# Binding the face of a CHC2 zinc finger domain

The target was a CHC2 zinc finger domain-containing protein from Pseudomonadota. The site lay across its β-strands and adjoining loops.

Target sequence: MARIPDAELQHLKSAVSLVAVIEQQGRQLFKRGKDMTVLCPFHEEKTPSMVITPAKNLYHCFGCNAGGSVLDWVMKTEGLSLRHAVERLRGELGGSPAV

Starting design, a 78-residue helical minibinder: NKRRKLLALAKKLEDTLKNQPEMKDPKDARELRMVIKLLRSGSKKAFREIRRRGKNPDLSFFMKVGKKYVIDFIDAIQ

This is the structural model for those sequences.
């Protein structure tokens, strides 16, 4: 079984925009200057408590303390294993997932 | 139980205070410590103080969102 190189994981985390993935998932981002909020998908809330920091490509939720990279995001929101999440993010860099 | 929920939120915010890079800003850290203390008190005066202090223009966007979450949490459990 081939391991995913640490260098590739670091590359995917920085090269694949978390904001772009969230938008592709159809989630509403609320923009406030350079930073954004979104309703947290991991707990119930009426007001967005998840901060997206595009400069760091990270998220953090004040309601449930969920946080991480775009890799963590797709694993949790799409129910993917690490391997499948890597393939998912590779698809973001290589263009459209289907023809 | 309202009080248990408030204390649980305070505990989560302590974790944020310790772990999040944004808490390196001393103004944000000082404000979050005060919010935690007021949540643990749980009084109506404390909740009013949290709302009043939320208008501080020196707070980062990260901390402004955090305080908005706290205020909405308080409103929801009353």
């Amino acid at each position: 079984m081939a391991r995913i190189p640490d260098a590739e994981l670091q590359h995917l985390k920085s090269a694949v925009s978390l904001v772009a993935v969230i938008e592709q998932q159809g989630r509403q981002l609320f923009k406030r200057g350079k930073d954004m909020t979104v309703l947290c998908p991991f707990h119930e809330e009426k007001t967005p408590s998840m901060v997206i920091t595009p400069a760091k490509n990270l998220y953090h939720c004040f309601g449930c303390n969920a946080g991480g990279s775009v890799l963590d995001w797709v694993m949790k929101t799409e129910g993917l294993s690490l391997r499948h999440a890597v393939e998912r993010l590779r698809g973001e860099l290589g263009g459209s997932p289907a023809v | 139980n309202k009080r248990r929920k408030l204390l649980a939120l305070a505990k989560k915010l302590e974790d944020t205070l310790k772990n999040q890079p944004e808490m390196k800003d001393p103004k944000d850290a000082r404000e979050l410590r005060m919010v935690i203390k007021l949540l643990r008190s749980g009084s109506k005066k404390a909740f009013r103080e949290i709302r009043r202090r939320g208008k501080n223009p020196d707070l980062s966007f990260f901390m402004k969102v955090g305080k908005k979450y706290v205020i909405d949490f308080i409103d929801a459990i009353q």

All structures and binding effects here are model predictions, and experiments could show otherwise. Each round made substitutions in the incumbent, the best binder so far.

## Helix 4, helix 1 and the nearby loop

Round 1 made Lys68→Tyr in the binder's helix 4, where the lysine had grazed target Thr47. Predicted binding was weaker, and the variant had no reliable placement on the target. Such slight contact did little to explain the loss.

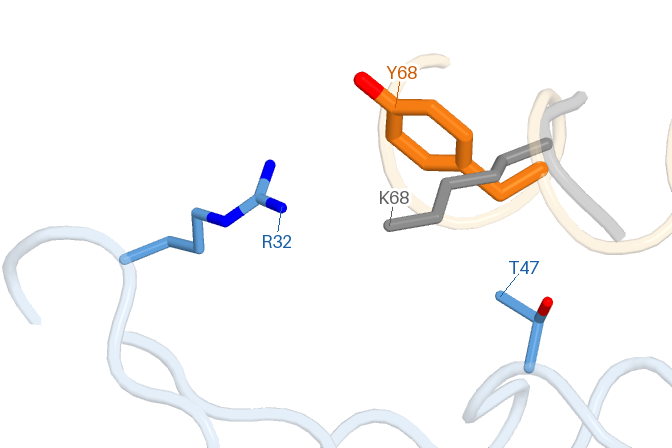
Lys68→Tyr overlaid on the earlier pose near target Arg32 and Thr47, with the old side chain gray, the new one orange and target residues blue. Only one of the repeated predictions is pictured each time, with dashes for its possible hydrogen bonds; only those that persist from model to model count as bonds in the text.

In round 2, Gly66→Ala replaced a helix 4 glycine that brushed target Phe62. The substitution was predicted to be damaging, and the binding pose became uncertain. Alanine usually suits helices, but its methyl group may have lacked room here.

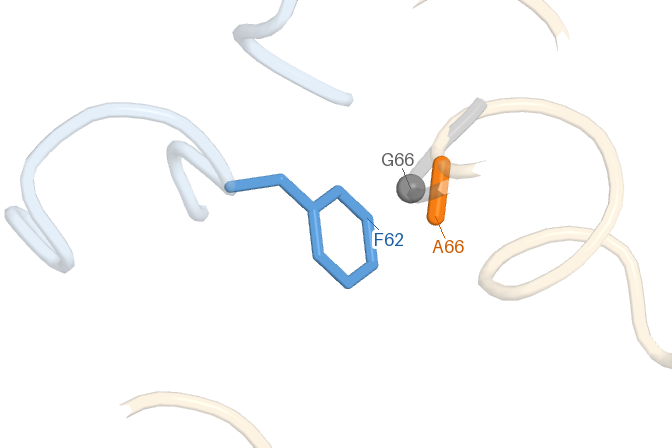
Gly66→Ala beside target Phe62.

Phe61→Trp, in round 3, enlarged a helix 4 ring that lay against target Arg32, Asp35, Met36, Thr37 and Val51. Predicted affinity fell. No dependable pose emerged, perhaps because this largely polar patch could not accommodate a bigger aromatic group.

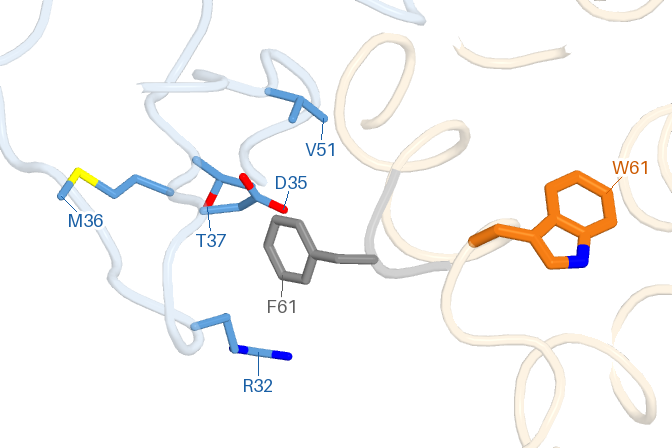
Phe61→Trp overlaid on the earlier pose, with target Arg32, Asp35, Met36, Thr37 and Val51.

Round 4 brought Leu13→Tyr to helix 1, where the leucine had just reached target Phe62. By the model, the variant was less likely to bind, and its position was unresolved. Tyrosine may have disturbed the binder's own packing.

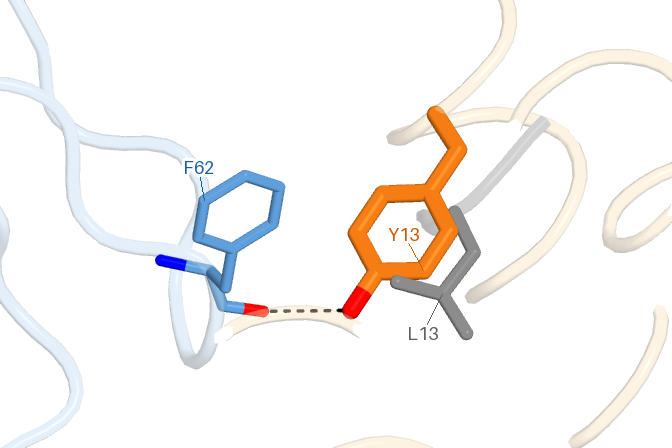
Leu13→Tyr near target Phe62.

The loop after helix 1 received Gln20→Trp in round 5. The glutamine had rested on target His60. Predicted binding was reduced, with no trustworthy arrangement of the complex, possibly because the double ring was too bulky.

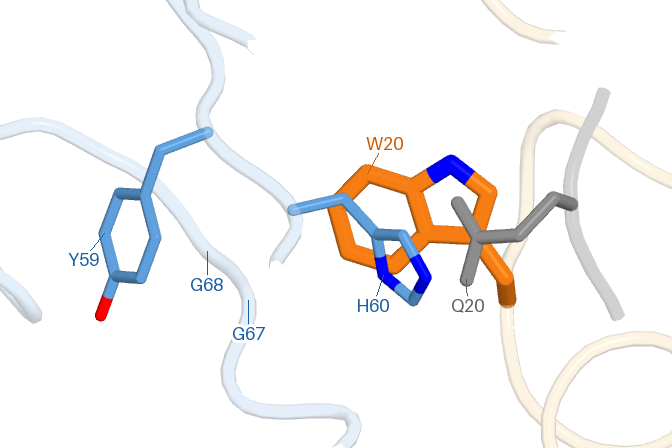
Gln20→Trp with target Tyr59, His60, Gly67 and Gly68.

Round 6 tested Tyr69→Ser, removing a helix 4 ring that covered target Ser49, Phe62 and Gly63. Predicted affinity dropped and the docking became doubtful. Serine was probably too small to cover that surface.

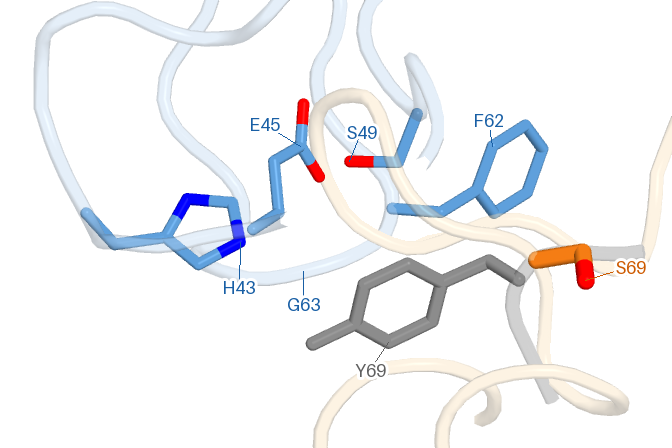
Tyr69→Ser overlaid on the earlier pose near target Ser49, Phe62 and Gly63.

Lys68→Asn, in round 7, again replaced the lysine bordering target Thr47. The model made this variant less likely to bind and could not place it securely. Both replacements removed a flexible, positive side chain, which may have mattered in ways the contacts did not reveal. The starting design remained the incumbent.

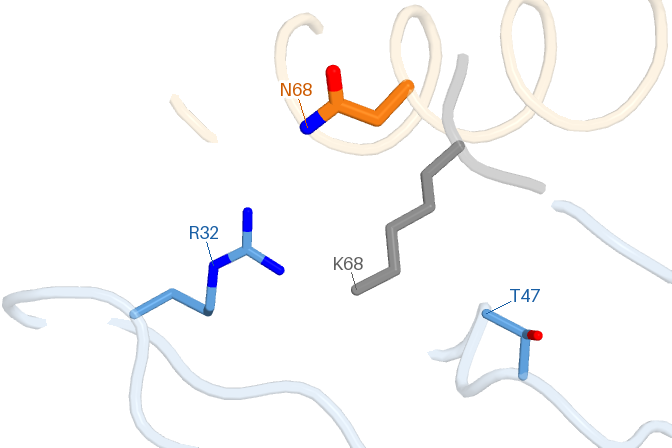
Lys68→Asn near target Arg32 and Thr47.

## The loop beside target Leu58

Round 8 made Glu22→Gln at a binder loop position that had only skimmed target Thr53 and Lys56. Predicted binding improved, and this variant became the incumbent. The glutamine settled against target Thr53 and Leu58, plausibly because a neutral amide is easier than a carboxylate to bury beside leucine.

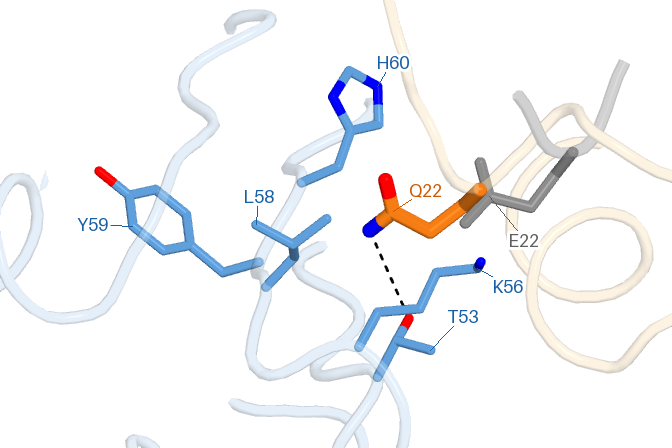
Glu22→Gln with target Thr53, Lys56 and Leu58.

Next door, round 9's Pro21→Asp replaced a proline lying on target Leu58. Predicted binding weakened, and no convincing pose was found. Aspartate probably cost both nonpolar contact and loop rigidity, so the proline stayed.

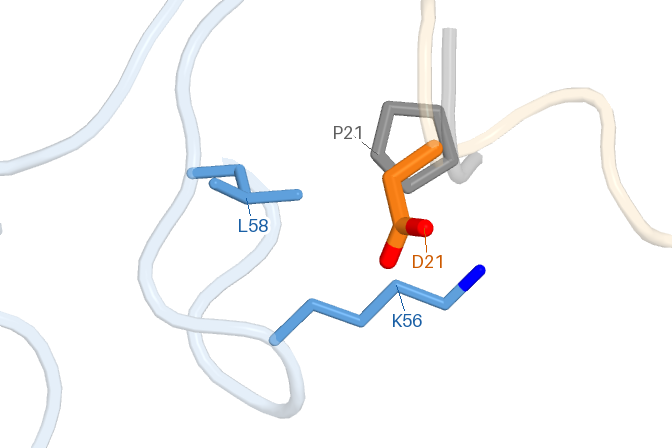
Pro21→Asp near target Lys56 and Leu58.

## Helix 4 on the strands

Round 10 introduced Phe61→Asp, replacing the ring that spanned target Arg32, Asp35, Met36, Thr37 and Val51. Predicted affinity rose sharply, giving a new incumbent. The aspartate nestled against target Arg32, Gly33 and Asp35 and hydrogen-bonded to the backbone of target Lys34. Binder Phe62 also gained a backbone hydrogen bond to target Asp35, and binder Val65 reached target Arg32.

Together with the tryptophan result, this suggested that the patch preferred a small polar group to a ring. The new hydrogen bonds and nearby positive residues apparently outweighed the like charge of target Asp35.

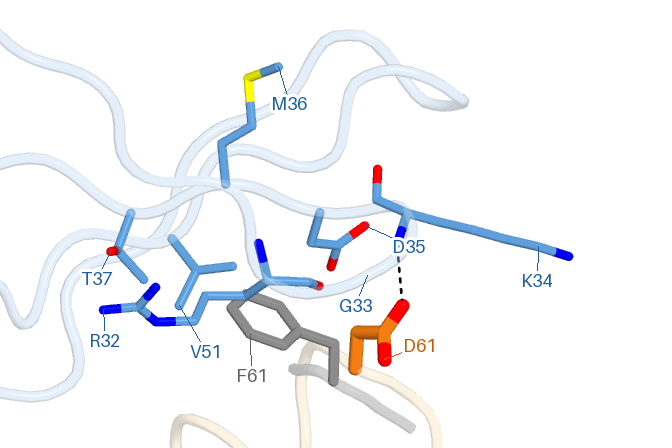
Phe61→Asp with target Arg32, Gly33, Lys34 and Asp35.

Round 11 combined Phe62→Tyr/Lys67→Ile in helix 4. Besides its backbone bond, binder Phe62 had lain on target Val51, His60 and Phe62, while binder Lys67 had no persistent contact. The pair was predicted to be advantageous and was carried forward.

Tyrosine kept those contacts and added a hydrogen bond to target His60, while isoleucine made no lasting contact. Binder Gln20 gained a hydrogen bond to the backbone of target Asn65. Hydrogen bonds from binder Lys12's backbone to target Asn65 and binder Thr16 to target His60 disappeared, as did binder Val65's contact with target Arg32. The tyrosine hydroxyl was a plausible contributor, but neither substitution was tested alone.

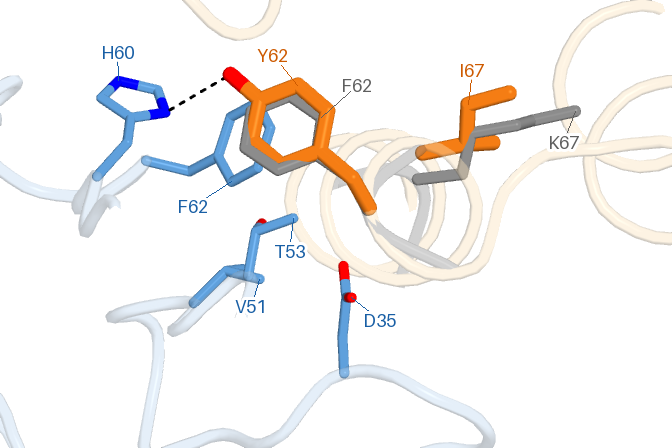
Phe62→Tyr/Lys67→Ile with target Asp35, Val51, His60 and Phe62.

## Around target His60, Phe62 and Asn65

In round 12, Gln20→Asn shortened the binder side chain that lay on target His60 and bonded to target Asn65's backbone. Predicted binding was much weaker. Asparagine still touched the histidine but lost the hydrogen bond, probably for lack of reach. Gains elsewhere did not compensate, including hydrogen bonds from binder Thr16 to target His60 and binder Gln22 to target Thr53.

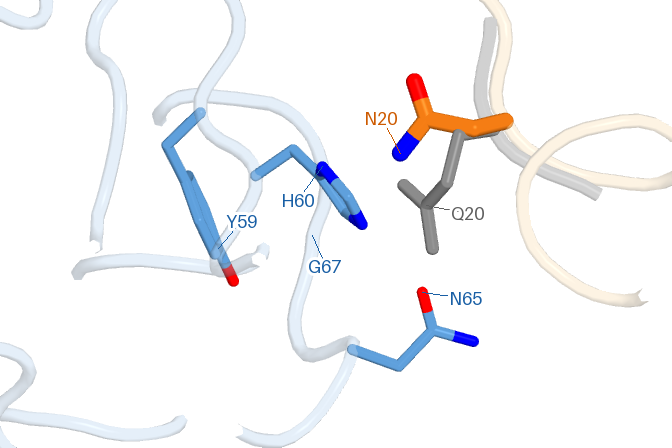
Gln20→Asn with target His60, Asn65 and Gly67.

Round 13 paired Asp15→Gln/Tyr62→Glu. Binder Asp15, in helix 1, had hydrogen-bonded to target Asn65. Binder Tyr62 had covered target Val51, His60 and Phe62, bonding to His60 and Asp35. By the model, the variant was far less likely to bind, and it lacked a credible pose. Putting a charge on that largely nonpolar patch was the likelier cause, though the two effects were not separated.

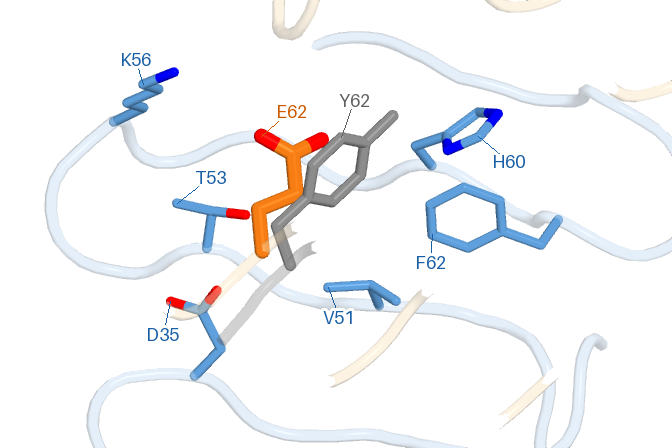
Tyr62→Glu with target Asp35, Val51, His60 and Phe62.

Lys24→Glu, in round 14, reversed the charge of a binder loop residue with no regular target contact. Predicted binding was essentially unchanged, and the incumbent stood. The glutamate also stayed clear of the target, which probably explained the tolerance, although binder Gln22 gained packing and a hydrogen bond with target Thr53.

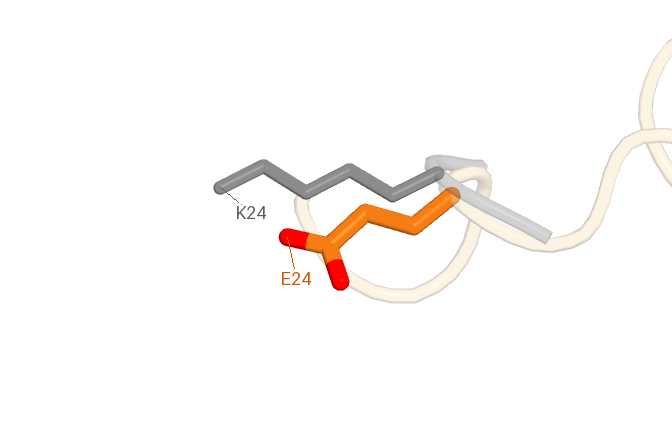
Lys24→Glu, with no target residue close enough to be drawn.

Round 15 made Lys12→Arg/Asp15→Val in helix 1. The lysine had hydrogen-bonded to target Gly63's backbone, and the aspartate to target Asn65. The pair was predicted to be tolerated, without displacing the incumbent. Arginine merely skirted target Phe62, Gly63 and Asn65, and valine hardly met Asn65. The lost bonds may have been worth little at this edge, or the effects may have cancelled.

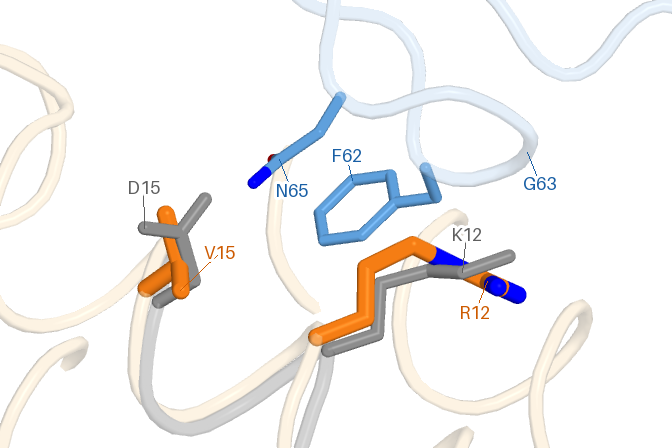
Lys12→Arg/Asp15→Val with target Phe62, Gly63 and Asn65.

In round 16, Gln20→Phe replaced the binder glutamine contacting target His60 and Asn65. Predicted affinity held about level, so glutamine was retained. The ring spread over target His60, Asn65 and Gly67. Binder Lys12 regained its backbone bond to target Asn65, while binder Asp15 lost its bond to that residue. Broader packing may have offset glutamine's missing hydrogen bond, with phenylalanine fitting where asparagine seemed too short and tryptophan too large.

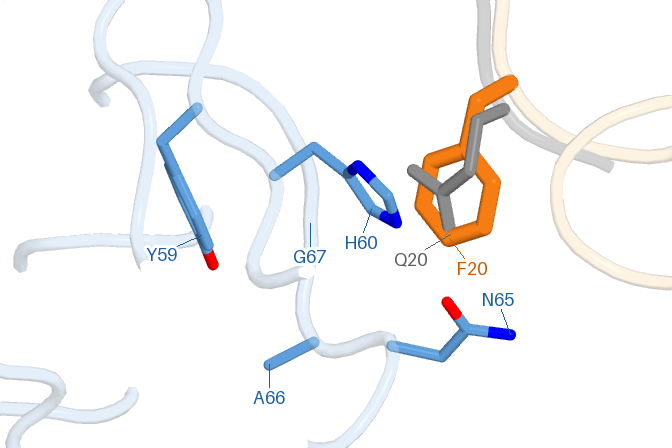
Gln20→Phe with target His60, Asn65 and Gly67.

Round 17 joined Lys12→Gln/Gly54→Ala. Binder Lys12 had bonded to target Gly63's backbone, whereas binder Gly54, in helix 3, had no sustained target contact. Predicted binding was stronger, and the pair entered the incumbent. Glutamine hydrogen-bonded to the backbones of target Phe62 and Gly63, and its own backbone bonded to target Asn65. Its amide may have matched this loop better than lysine or arginine. Alanine remained away from the target but could have steadied helix 3, so the credit could not be assigned.

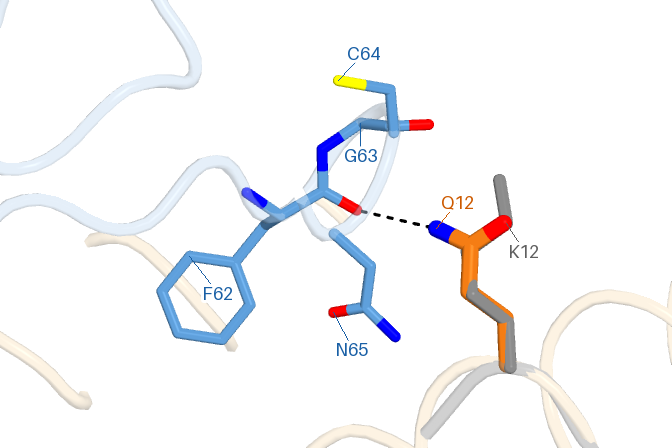
Lys12→Gln with target Phe62, Gly63, Cys64 and Asn65.

Tyr69→Met, in round 18, exchanged the binder ring lying across target Ser49, Phe62 and Gly63. Predicted binding was reduced. Methionine held on to target Phe62 alone. As with serine, the likely shortcoming was the absence of a broad, flat side chain.

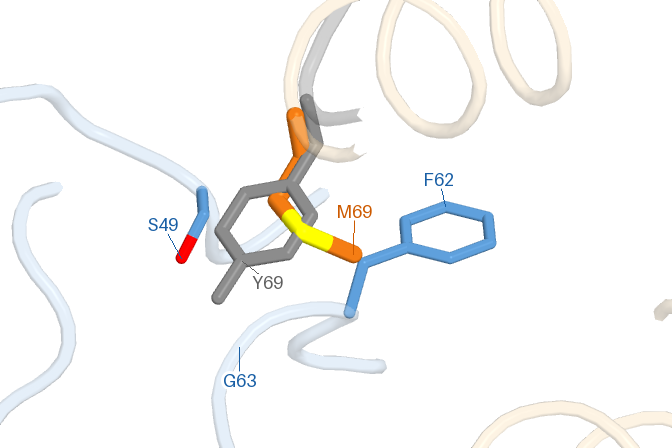
Tyr69→Met with target Ser49, Phe62 and Gly63.

## The whole interface

The best design came from round 17 and carried Lys12→Gln/Glu22→Gln/Gly54→Ala/Phe61→Asp/Phe62→Tyr/Lys67→Ile. Its interface was confidently modelled, and its predicted binding was far stronger than the starting design's.

Final sequence: NKRRKLLALAKQLEDTLKNQPQMKDPKDARELRMVIKLLRSGSKKAFREIRRRAKNPDLSDYMKVGIKYVIDFIDAIQ

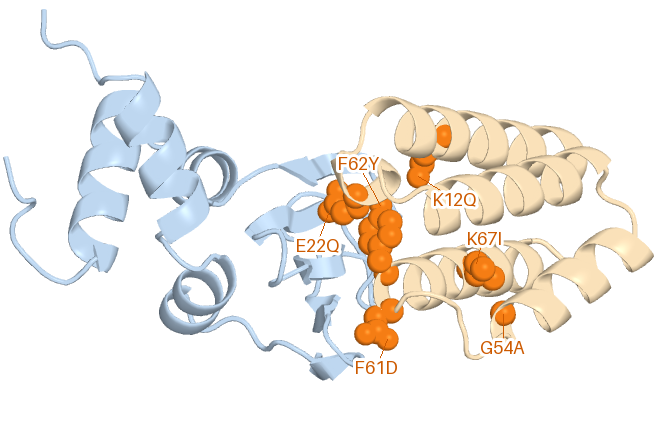
The final complex, with the target pale blue, the binder pale orange and the side chains that differ from the start as orange spheres.

Against this target, the predictions favored a helix 4 with a small polar residue, Asp61, at the target's Arg32–Asp35 turn. Next to it, they favored aromatic side chains at binder positions 62 and 69, flanking target Phe62, with binder Val65 resting on target Thr37 and Val51.

In helix 1, the best design used polar Gln12, Asp15 and Thr16 to hydrogen-bond with the target's Phe62–Asn65 loop, though Asp15 appeared replaceable. Binder position 20 suited glutamine or phenylalanine against target His60, while uncharged Pro21 and Gln22 suited target Leu58.

The predictions argued against tryptophan at binder positions 20 and 61, a shorter amide at 20, added bulk at 13 and 66, and tyrosine or asparagine in place of Lys68. They also disfavored losing the ring at 69 and placing acidic side chains at 21, 22 and probably 62, where the target presented nonpolar surface.